# Nanobody variants against a DUF1566 domain-containing protein

Target, a bacterial DUF1566 domain-containing protein: MKAKKIATLILTVSAVHAAAEHHQTAVADHRSAAWQIEAYSTAAPEFIGRSATIIGISGDVLREGSNGWICQSANPRPVPEAGWSSAHEAMAACHDGEGMKWMTGYMAGEKPQMTRDTFMWMLHGDMGEDNTKPAVFDKGDSTPGEWIESGPHLMLMPKDPASLAHFPTNFDTGAPYVMFSGTDYAHLMIPVTGYYQYQPESAPK

Starting nanobody, numbered sequentially along the chain: QLQLVESGGGLVQAGGSMRLSCAASRNTFYYVIGWHRQAPGKQRELVAKIVLVVTDEADSVKGRFTISRDNTKNTVYLQMNSLKVEDTAVYYCAADDPLRRNTYWGQGTQVTVSS

The predicted pose of the binder on its target:
Amino acid sequence: MKAKKIATLILTVSAVHAAAEHHQTAVADHRSAAWQIEAYSTAAPEFIGRSATIIGISGDVLREGSNGWICQSANPRPVPEAGWSSAHEAMAACHDGEGMKWMTGYMAGEKPQMTRDTFMWMLHGDMGEDNTKPAVFDKGDSTPGEWIESGPHLMLMPKDPASLAHFPTNFDTGAPYVMFSGTDYAHLMIPVTGYYQYQPESAPK
Amino acid sequence: QLQLVESGGGLVQAGGSMRLSCAASRNTFYYVIGWHRQAPGKQRELVAKIVLVVTDEADSVKGRFTISRDNTKNTVYLQMNSLKVEDTAVYYCAADDPLRRNTYWGQGTQVTVSS
């Protein structure tokens, strides 16, 4: 009963390991609603993300929210065919309707048409930015010393970018700092726990 | 290269409706997608655009034209209602990526509104 014992081992692996191996071998469908809702809603504290509207990478509403927050991928790069590999790669972000105005202005290459200051959460961080200028998608293209791959943070998106002129621009102190200073897209980066996890060499010494 | 193909143009009587489609060769959710038109003897003008989920229609067509998208089909639509003779033009779809400074245009589709 040689093949049965191998089949029983596979069956007991399926029976005993079934939950673990089926879960481990079951590739998450990163284009699915379930994966995207989890990835994007966790870009903010749970008291925000649990009731937020979730927009998928195709632009469809995956879940209608109730709290005025919207969570989605904020990565401007082309979406891979398999979807984003992680919430970090997706640059998952949560924002409100004013934050949507900031994003639409940014994506359109136009000054955001804000009516008030607002905030965006990115608890999975981002894939990296040149701190001094928008539209830099790879570290190799960044101004030397200006690349920052952010971990968890909050951002203040100002109605008037000039209102941030009194904040510092350096990202290596642990204090809030202005990204894209001097542009229409200047915004305040507010590091939280884990901010330097993807670029520990930039952490305060 | 991103490719755009318009369809749905043709002849329609004044007061009628028509839907234009712009099929893209890949996902354009993060592009600025616009419908433009060029009437005989006139300059090309933007009539509607969509950025992410936010839409904007030009004042000249607001309330009559609606831009929308179905990202599962990589397709953007222009629903045109209450058509007027002055809406007669070639309609072009454009996808603009100002972050990468690229703009892609379709070949255009003729819309003719008869009285």

The structures and binding effects described here, however plausible, are computed predictions and not measurements.

## Round 1

Problem: The starting nanobody is the first reference. Its CDR2 residue V54 rests against target T104, while R100 in CDR3 has no lasting contact. Do V54->W and R100->M leave predicted affinity intact?

Solution: No, predicted affinity drops sharply, and the reference stands. The variant cannot be placed reliably on the target. Tryptophan may be too bulky beside the helix carrying T104, though either mutation could be responsible.

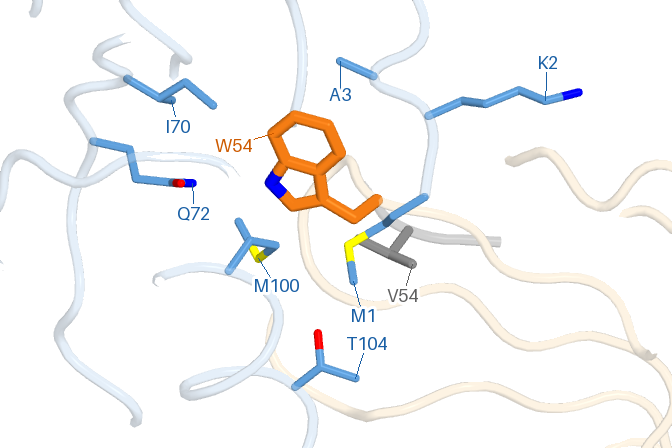
V54->W near target M100 and T104, with the old side chain gray, the new one orange and target residues blue. Here and below, any dashes link polar atoms that lie close in one sampled model; the description keeps to bonds found in a majority of the models.

## Round 2

Problem: V54->M puts a long, flexible side chain at the contact with target T104, and R100->V shortens an unengaged CDR3 residue. Is this pair deleterious to predicted binding?

Solution: Yes, it is predicted to be highly deleterious and is dropped. No dependable binding geometry emerges. Methionine is hydrophobic like valine, so length may be the difficulty, but losing the arginine could also matter.

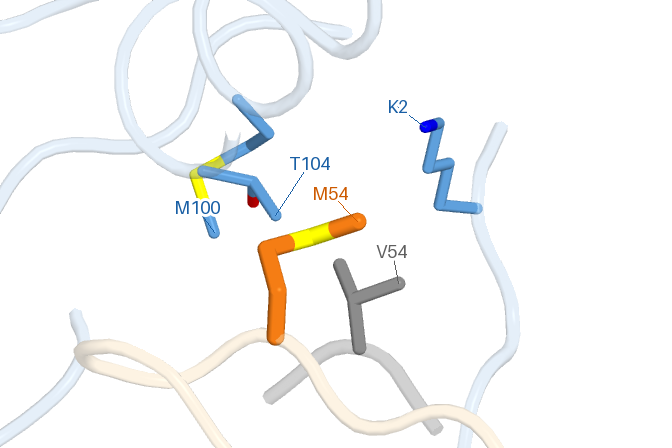
V54->M with target M100 and T104.

## Round 3

Problem: In CDR1, N27 grazes target I57 and S58. In CDR3, L99 lies against target F137. Will N27->R and L99->Y let the modelled binder engage the target more strongly?

Solution: No, it is predicted to engage far less strongly, so neither is kept. Its placement is uncertain. Tyrosine can in principle stack with phenylalanine, but there are no trustworthy contacts here to explain the result.

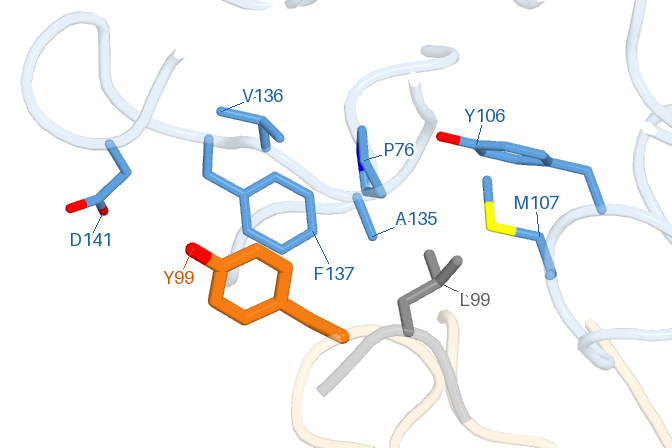
L99->Y, overlaid on the reference pose, with target Y106, M107 and F137.

## Round 4

Problem: The ring of CDR1 residue F29 covers S58 and G59 in a target loop, and binder R100 has no steady partner. Do F29->K and R100->G sacrifice predicted binding strength?

Solution: Yes, much of the predicted strength is sacrificed, and the reference is unchanged. The complex is poorly defined. Lysine may be a poor substitute for a flat ring lying over backbone, and glycine may loosen CDR3.

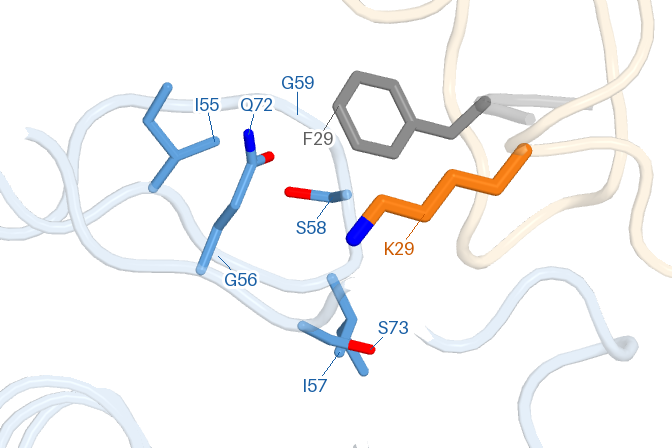
F29->K with target I55, S58, G59 and Q72.

## Round 5

Problem: Y30 in CDR1 hydrogen-bonds to the backbone and side chain of target S73 and leans on target M107. Does Y30->A leave computed affinity intact?

Solution: No, computed affinity falls steeply, and tyrosine stays. The variant finds no convincing position. Alanine has neither the ring nor the hydroxyl, so this lone mutation suggests that Y30 is an anchor, combining packing with directional hydrogen bonding.

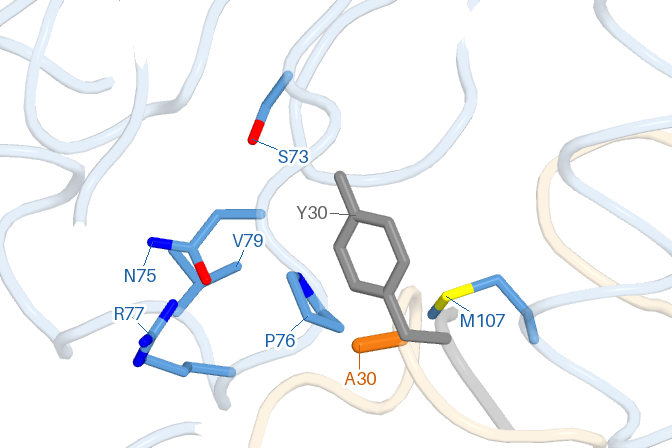
Y30->A with target S73, V79 and M107.

## Round 6

Problem: F29->R, made alone, replaces the binder ring over target S58 and G59 with a long, charged side chain. Is it deleterious to modelled binding?

Solution: Yes, it is predicted to be deleterious, and F29 remains. The new contacts cannot be assigned with confidence. Although arginine has a flat tip, its charge and flexibility probably suit this loop less well than an aromatic ring does.

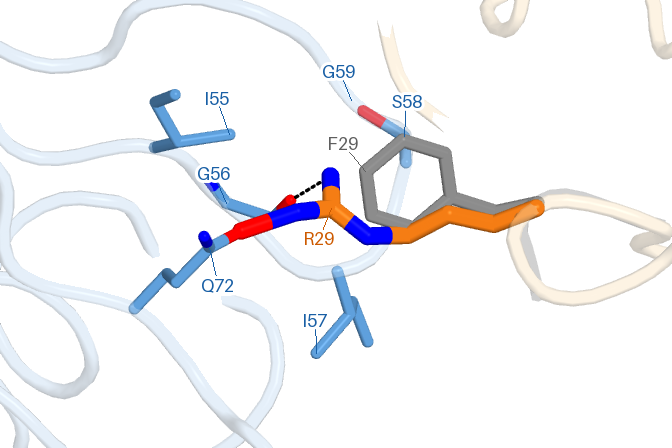
F29->R with target I55, S58, G59 and Q72.

## Round 7

Problem: V51 in CDR2 touches target T104, whereas binder R100 makes no consistent contact. Will V51->H and R100->L let the binder engage more strongly in the prediction?

Solution: No, far weaker engagement is expected, and both are discarded. No reliable arrangement is found. A larger, polar histidine may fit badly against the target helix, but its effect cannot be separated from that of R100->L.

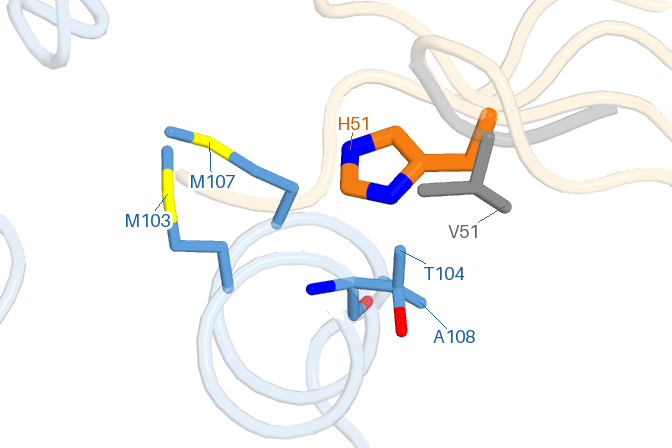
V51->H, overlaid on the reference pose, with target M103, T104, M107 and A108.

## Round 8

Problem: Binder V32, in CDR1, and V54 meet the target helix at A108 and T104, respectively. Do V32->I and V54->I sacrifice computed binding strength?

Solution: Yes, the computed loss is large, so both valines stay. The binding mode becomes unclear. Each mutation adds just one carbon, which suggests that at least one of these sites has little spare room.

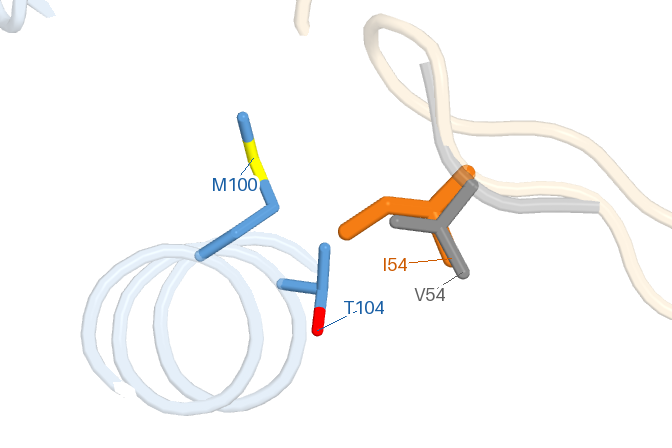
V54->I, overlaid on the reference pose, with target M100 and T104.

## Round 9

Problem: N27->H alters the binder's light touch on target I57 and S58, and L99->V shortens the side chain meeting target F137. Do they leave predicted affinity intact?

Solution: No, predicted affinity is much lower, and the reference holds. The variant has no well-supported orientation. Valine might fall short of F137, or histidine might sit awkwardly by the S58 loop, and this pair cannot distinguish the two.

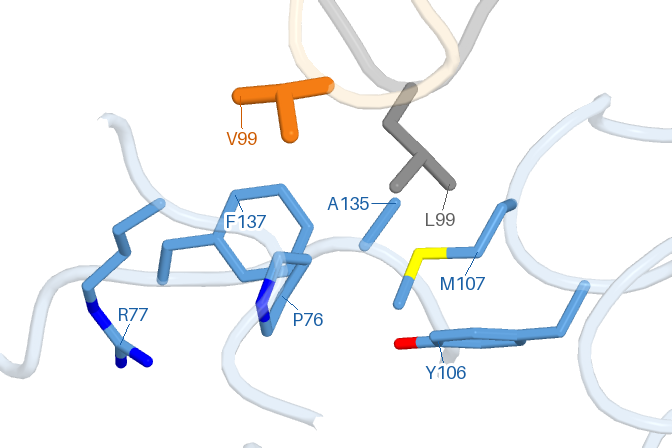
L99->V with target Y106, M107, A135 and F137.

## Round 10

Problem: Binder V32 sits against the small side chain of target A108. Is V32->Y deleterious to predicted binding?

Solution: Yes, it is severely deleterious in the prediction and is not kept. No credible complex results. With no second mutation involved, crowding is a likely cause: a helix that valine already reaches would leave little space for tyrosine.

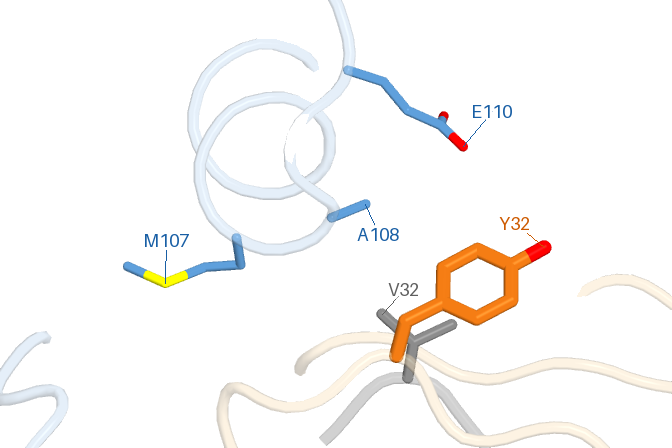
V32->Y with target M107, A108 and E110.

## Round 11

Problem: L52 in CDR2 nestles against target M100 and M103, while the binder's own R100 lacks a stable contact. Will L52->V and R100->I let the modelled binder engage more strongly?

Solution: No, modelled engagement is far weaker, and the reference carries on. Where the variant sits is unresolved. The shorter valine may lose hydrophobic contact with the methionines, although the CDR3 mutation could contribute.

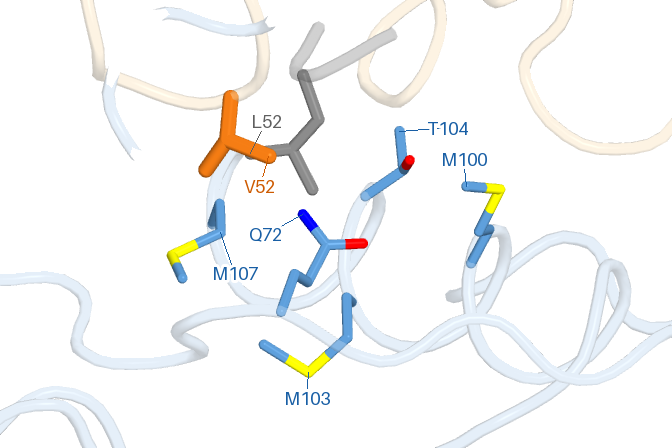
L52->V with target M100, M103, T104 and M107.

## Round 12

Problem: V51->S makes the binder residue against target T104 smaller and polar, and R100->F puts a ring at a position with no regular partner. Does the pair sacrifice predicted strength?

Solution: Yes, predicted strength suffers heavily, and both are set aside. The interface cannot be modelled with assurance. Serine may give up useful nonpolar packing. However, every pair that replaces binder R100 has fared badly, so the arginine could matter indirectly.

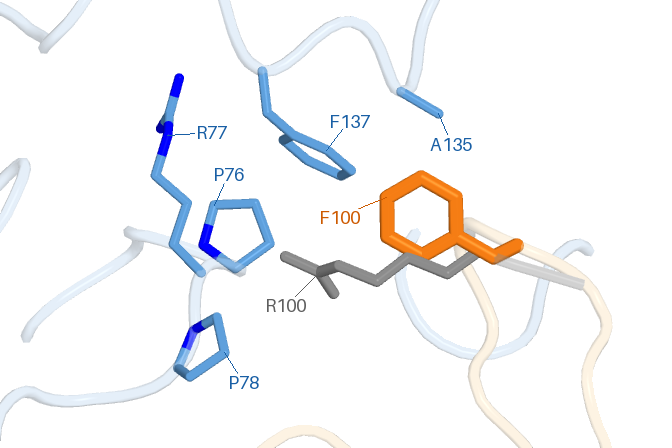
R100->F, overlaid on the reference pose, with target P76, R77, P78 and F137.

## Round 13

Problem: Binder N27 brushes target I57 and S58, and binder L52 contacts target M100 and M103. Do N27->M and L52->F leave expected affinity intact?

Solution: No, expected affinity drops a long way, and the starting design remains the reference. The variant's position is in doubt. Methionines often welcome aromatic rings, so the trouble may be the ring's shape, or else the loss of the polar N27.

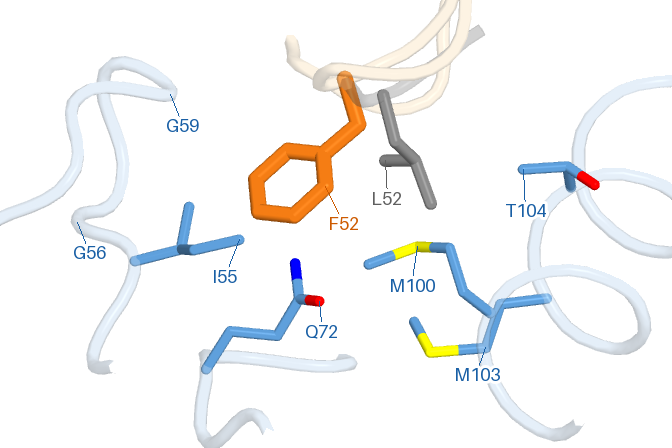
L52->F, overlaid on the reference pose, with target I55, Q72, M100 and M103.

## Round 14

Problem: P98 in CDR3 makes only glancing contact with target M107. Is P98->A deleterious to predicted binding?

Solution: No, it is predicted to be highly advantageous, and this variant becomes the reference. A98 now settles against target M107. Binder V32 also gains contact with that methionine, while Y30 loses it. Proline restricts the backbone, so its removal plausibly lets CDR3 seat more closely against the helix.

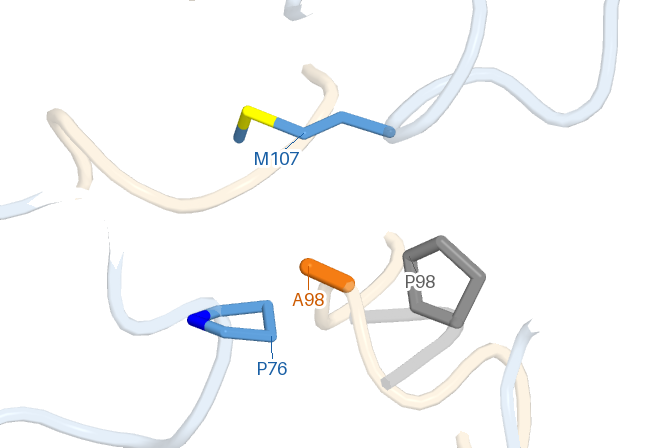
P98->A, with the earlier binder overlaid on the new pose, beside target P76 and M107.

## Round 15

Problem: In the new reference, F29 lies over target I55, S58 and G59. Binder Y30 contacts target I57, S73 and V79 and hydrogen-bonds to the S73 backbone. Will F29->S and Y30->V let the modelled binder engage more strongly?

Solution: No, it is predicted to engage far less strongly, so both rings stay. The binder shifts: S29 only skims target I57 and V79, and V30 moves onto target P76, R77 and P78. Binder N27 loses its packing and hydrogen bond with target S58, and V32 parts from target M107. The rings probably help hold CDR1 in register.

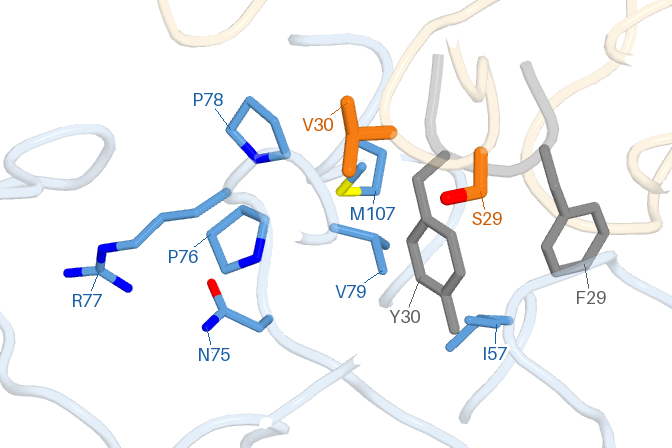
Y30->V and F29->S with target I57, P76, R77, P78 and V79.

## Round 16

Problem: F29->Y adds a hydroxyl to the binder ring over target I55, S58 and G59. L99->R puts a charge at the contact with target F137. Do they sacrifice predicted binding strength?

Solution: No, predicted strength improves, and both join A98 in the reference. Y29 preserves the ring's packing and adds a hydrogen bond to target Q72. R99 still lies against F137, possibly as a cation–π pair, and binder R100 gains a hydrogen bond to the backbone of target A108. Adding polar interactions while retaining packing may explain the gain, but neither mutation can be credited alone.

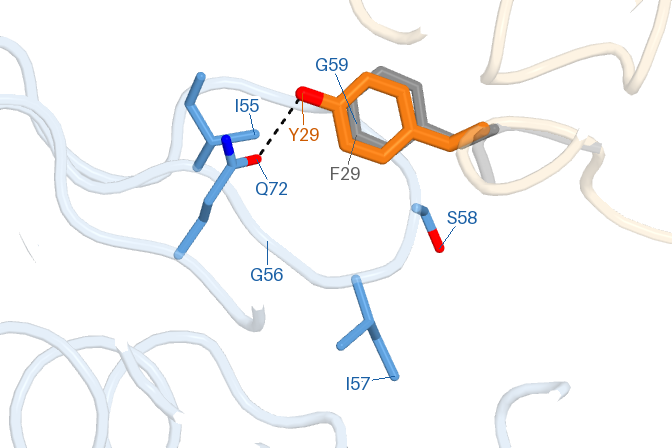
F29->Y with target I55, S58, G59 and Q72.

## Round 17

Problem: Binder V54 rests on target T104, and D97 in CDR3 has no persistent contact. Do V54->T and D97->E leave computed affinity intact?

Solution: Computed affinity actually increases, and both enter the reference. T54, about the size of valine, keeps the T104 contact, while the longer E97 reaches target P78. Binder R99 gains packing and a hydrogen bond with target Y185. In exchange, L52 leaves target T104, and framework N71 loses its packing and hydrogen bond with target G59. A broader CDR3 footprint may outweigh those losses, though the mutations are not tested separately.

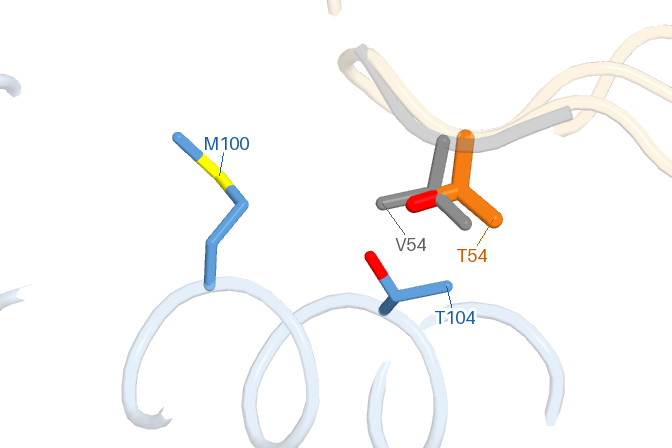
V54->T with target M100 and T104.

## Round 18

Problem: Binder A98 fits against target P76 and M107. Is A98->Y deleterious to predicted binding?

Solution: Yes, it is predicted to be deleterious, and alanine is retained. Y98 keeps P76 but trades M107 for target F137, while binder R99 picks up M107. The large ring may disturb the close seating that alanine allows, although the contacts alone do not establish this.

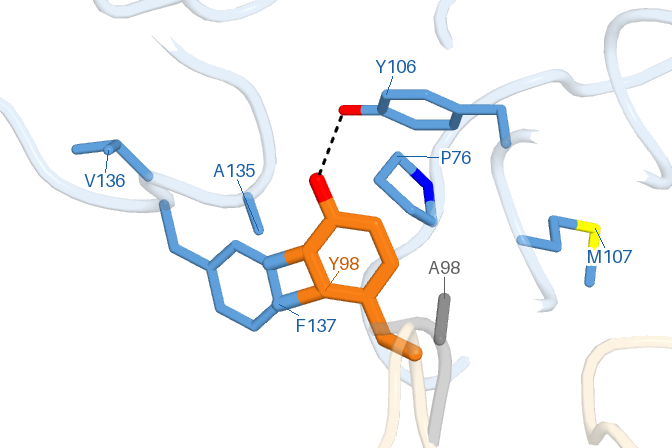
A98->Y with target P76, M107 and F137.

## What the target wants from a binder

The best design comes from round 17. It carries F29->Y, V54->T, D97->E, P98->A and L99->R, and is predicted to bind far better than the start, with a confidently modelled interface.

Its sequence: QLQLVESGGGLVQAGGSMRLSCAASRNTYYYVIGWHRQAPGKQRELVAKIVLVTTDEADSVKGRFTISRDNTKNTVYLQMNSLKVEDTAVYYCAADEARRRNTYWGQGTQVTVSS

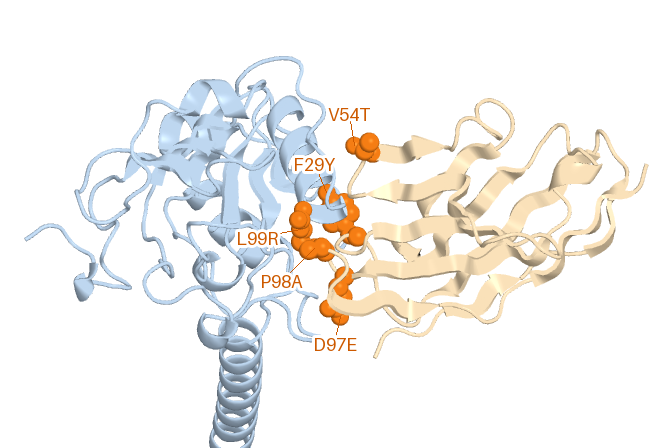
The final complex, with the target pale blue, the binder pale orange and side chains that differ from the start as orange spheres.

In CDR1, the predictions favor aromatic rings that can also hydrogen-bond. Y29 covers target I55, S58 and G59 and bonds to Q72, while Y30 bonds to the backbone of target S73. Binder N27 and N71 hold the backbone of target S58.

Along the target helix from M100 to A108, they favor compact, mostly nonpolar side chains: binder V32, V51, L52, V53, T54 and A98. Alanine in place of proline at 98 is the clearest individual gain. Nearby, binder K49 forms a salt bridge with target E110.

Elsewhere in CDR3, they favor long, charged residues that also pack. E97 meets target P78. R99 lies among target Y106, P134, A135, F137 and Y185, hydrogen-bonding to Y185 and the backbones of Y106 and M107. R101 touches target F137 and forms a salt bridge with D138.

The predictions argue against removing the rings at binder positions 29 and 30 or placing bulky ones at 32 and 98. On the weaker evidence of paired mutations, they also discourage enlarging residue 54, making 51 polar, resizing 52, and replacing N27 or R100.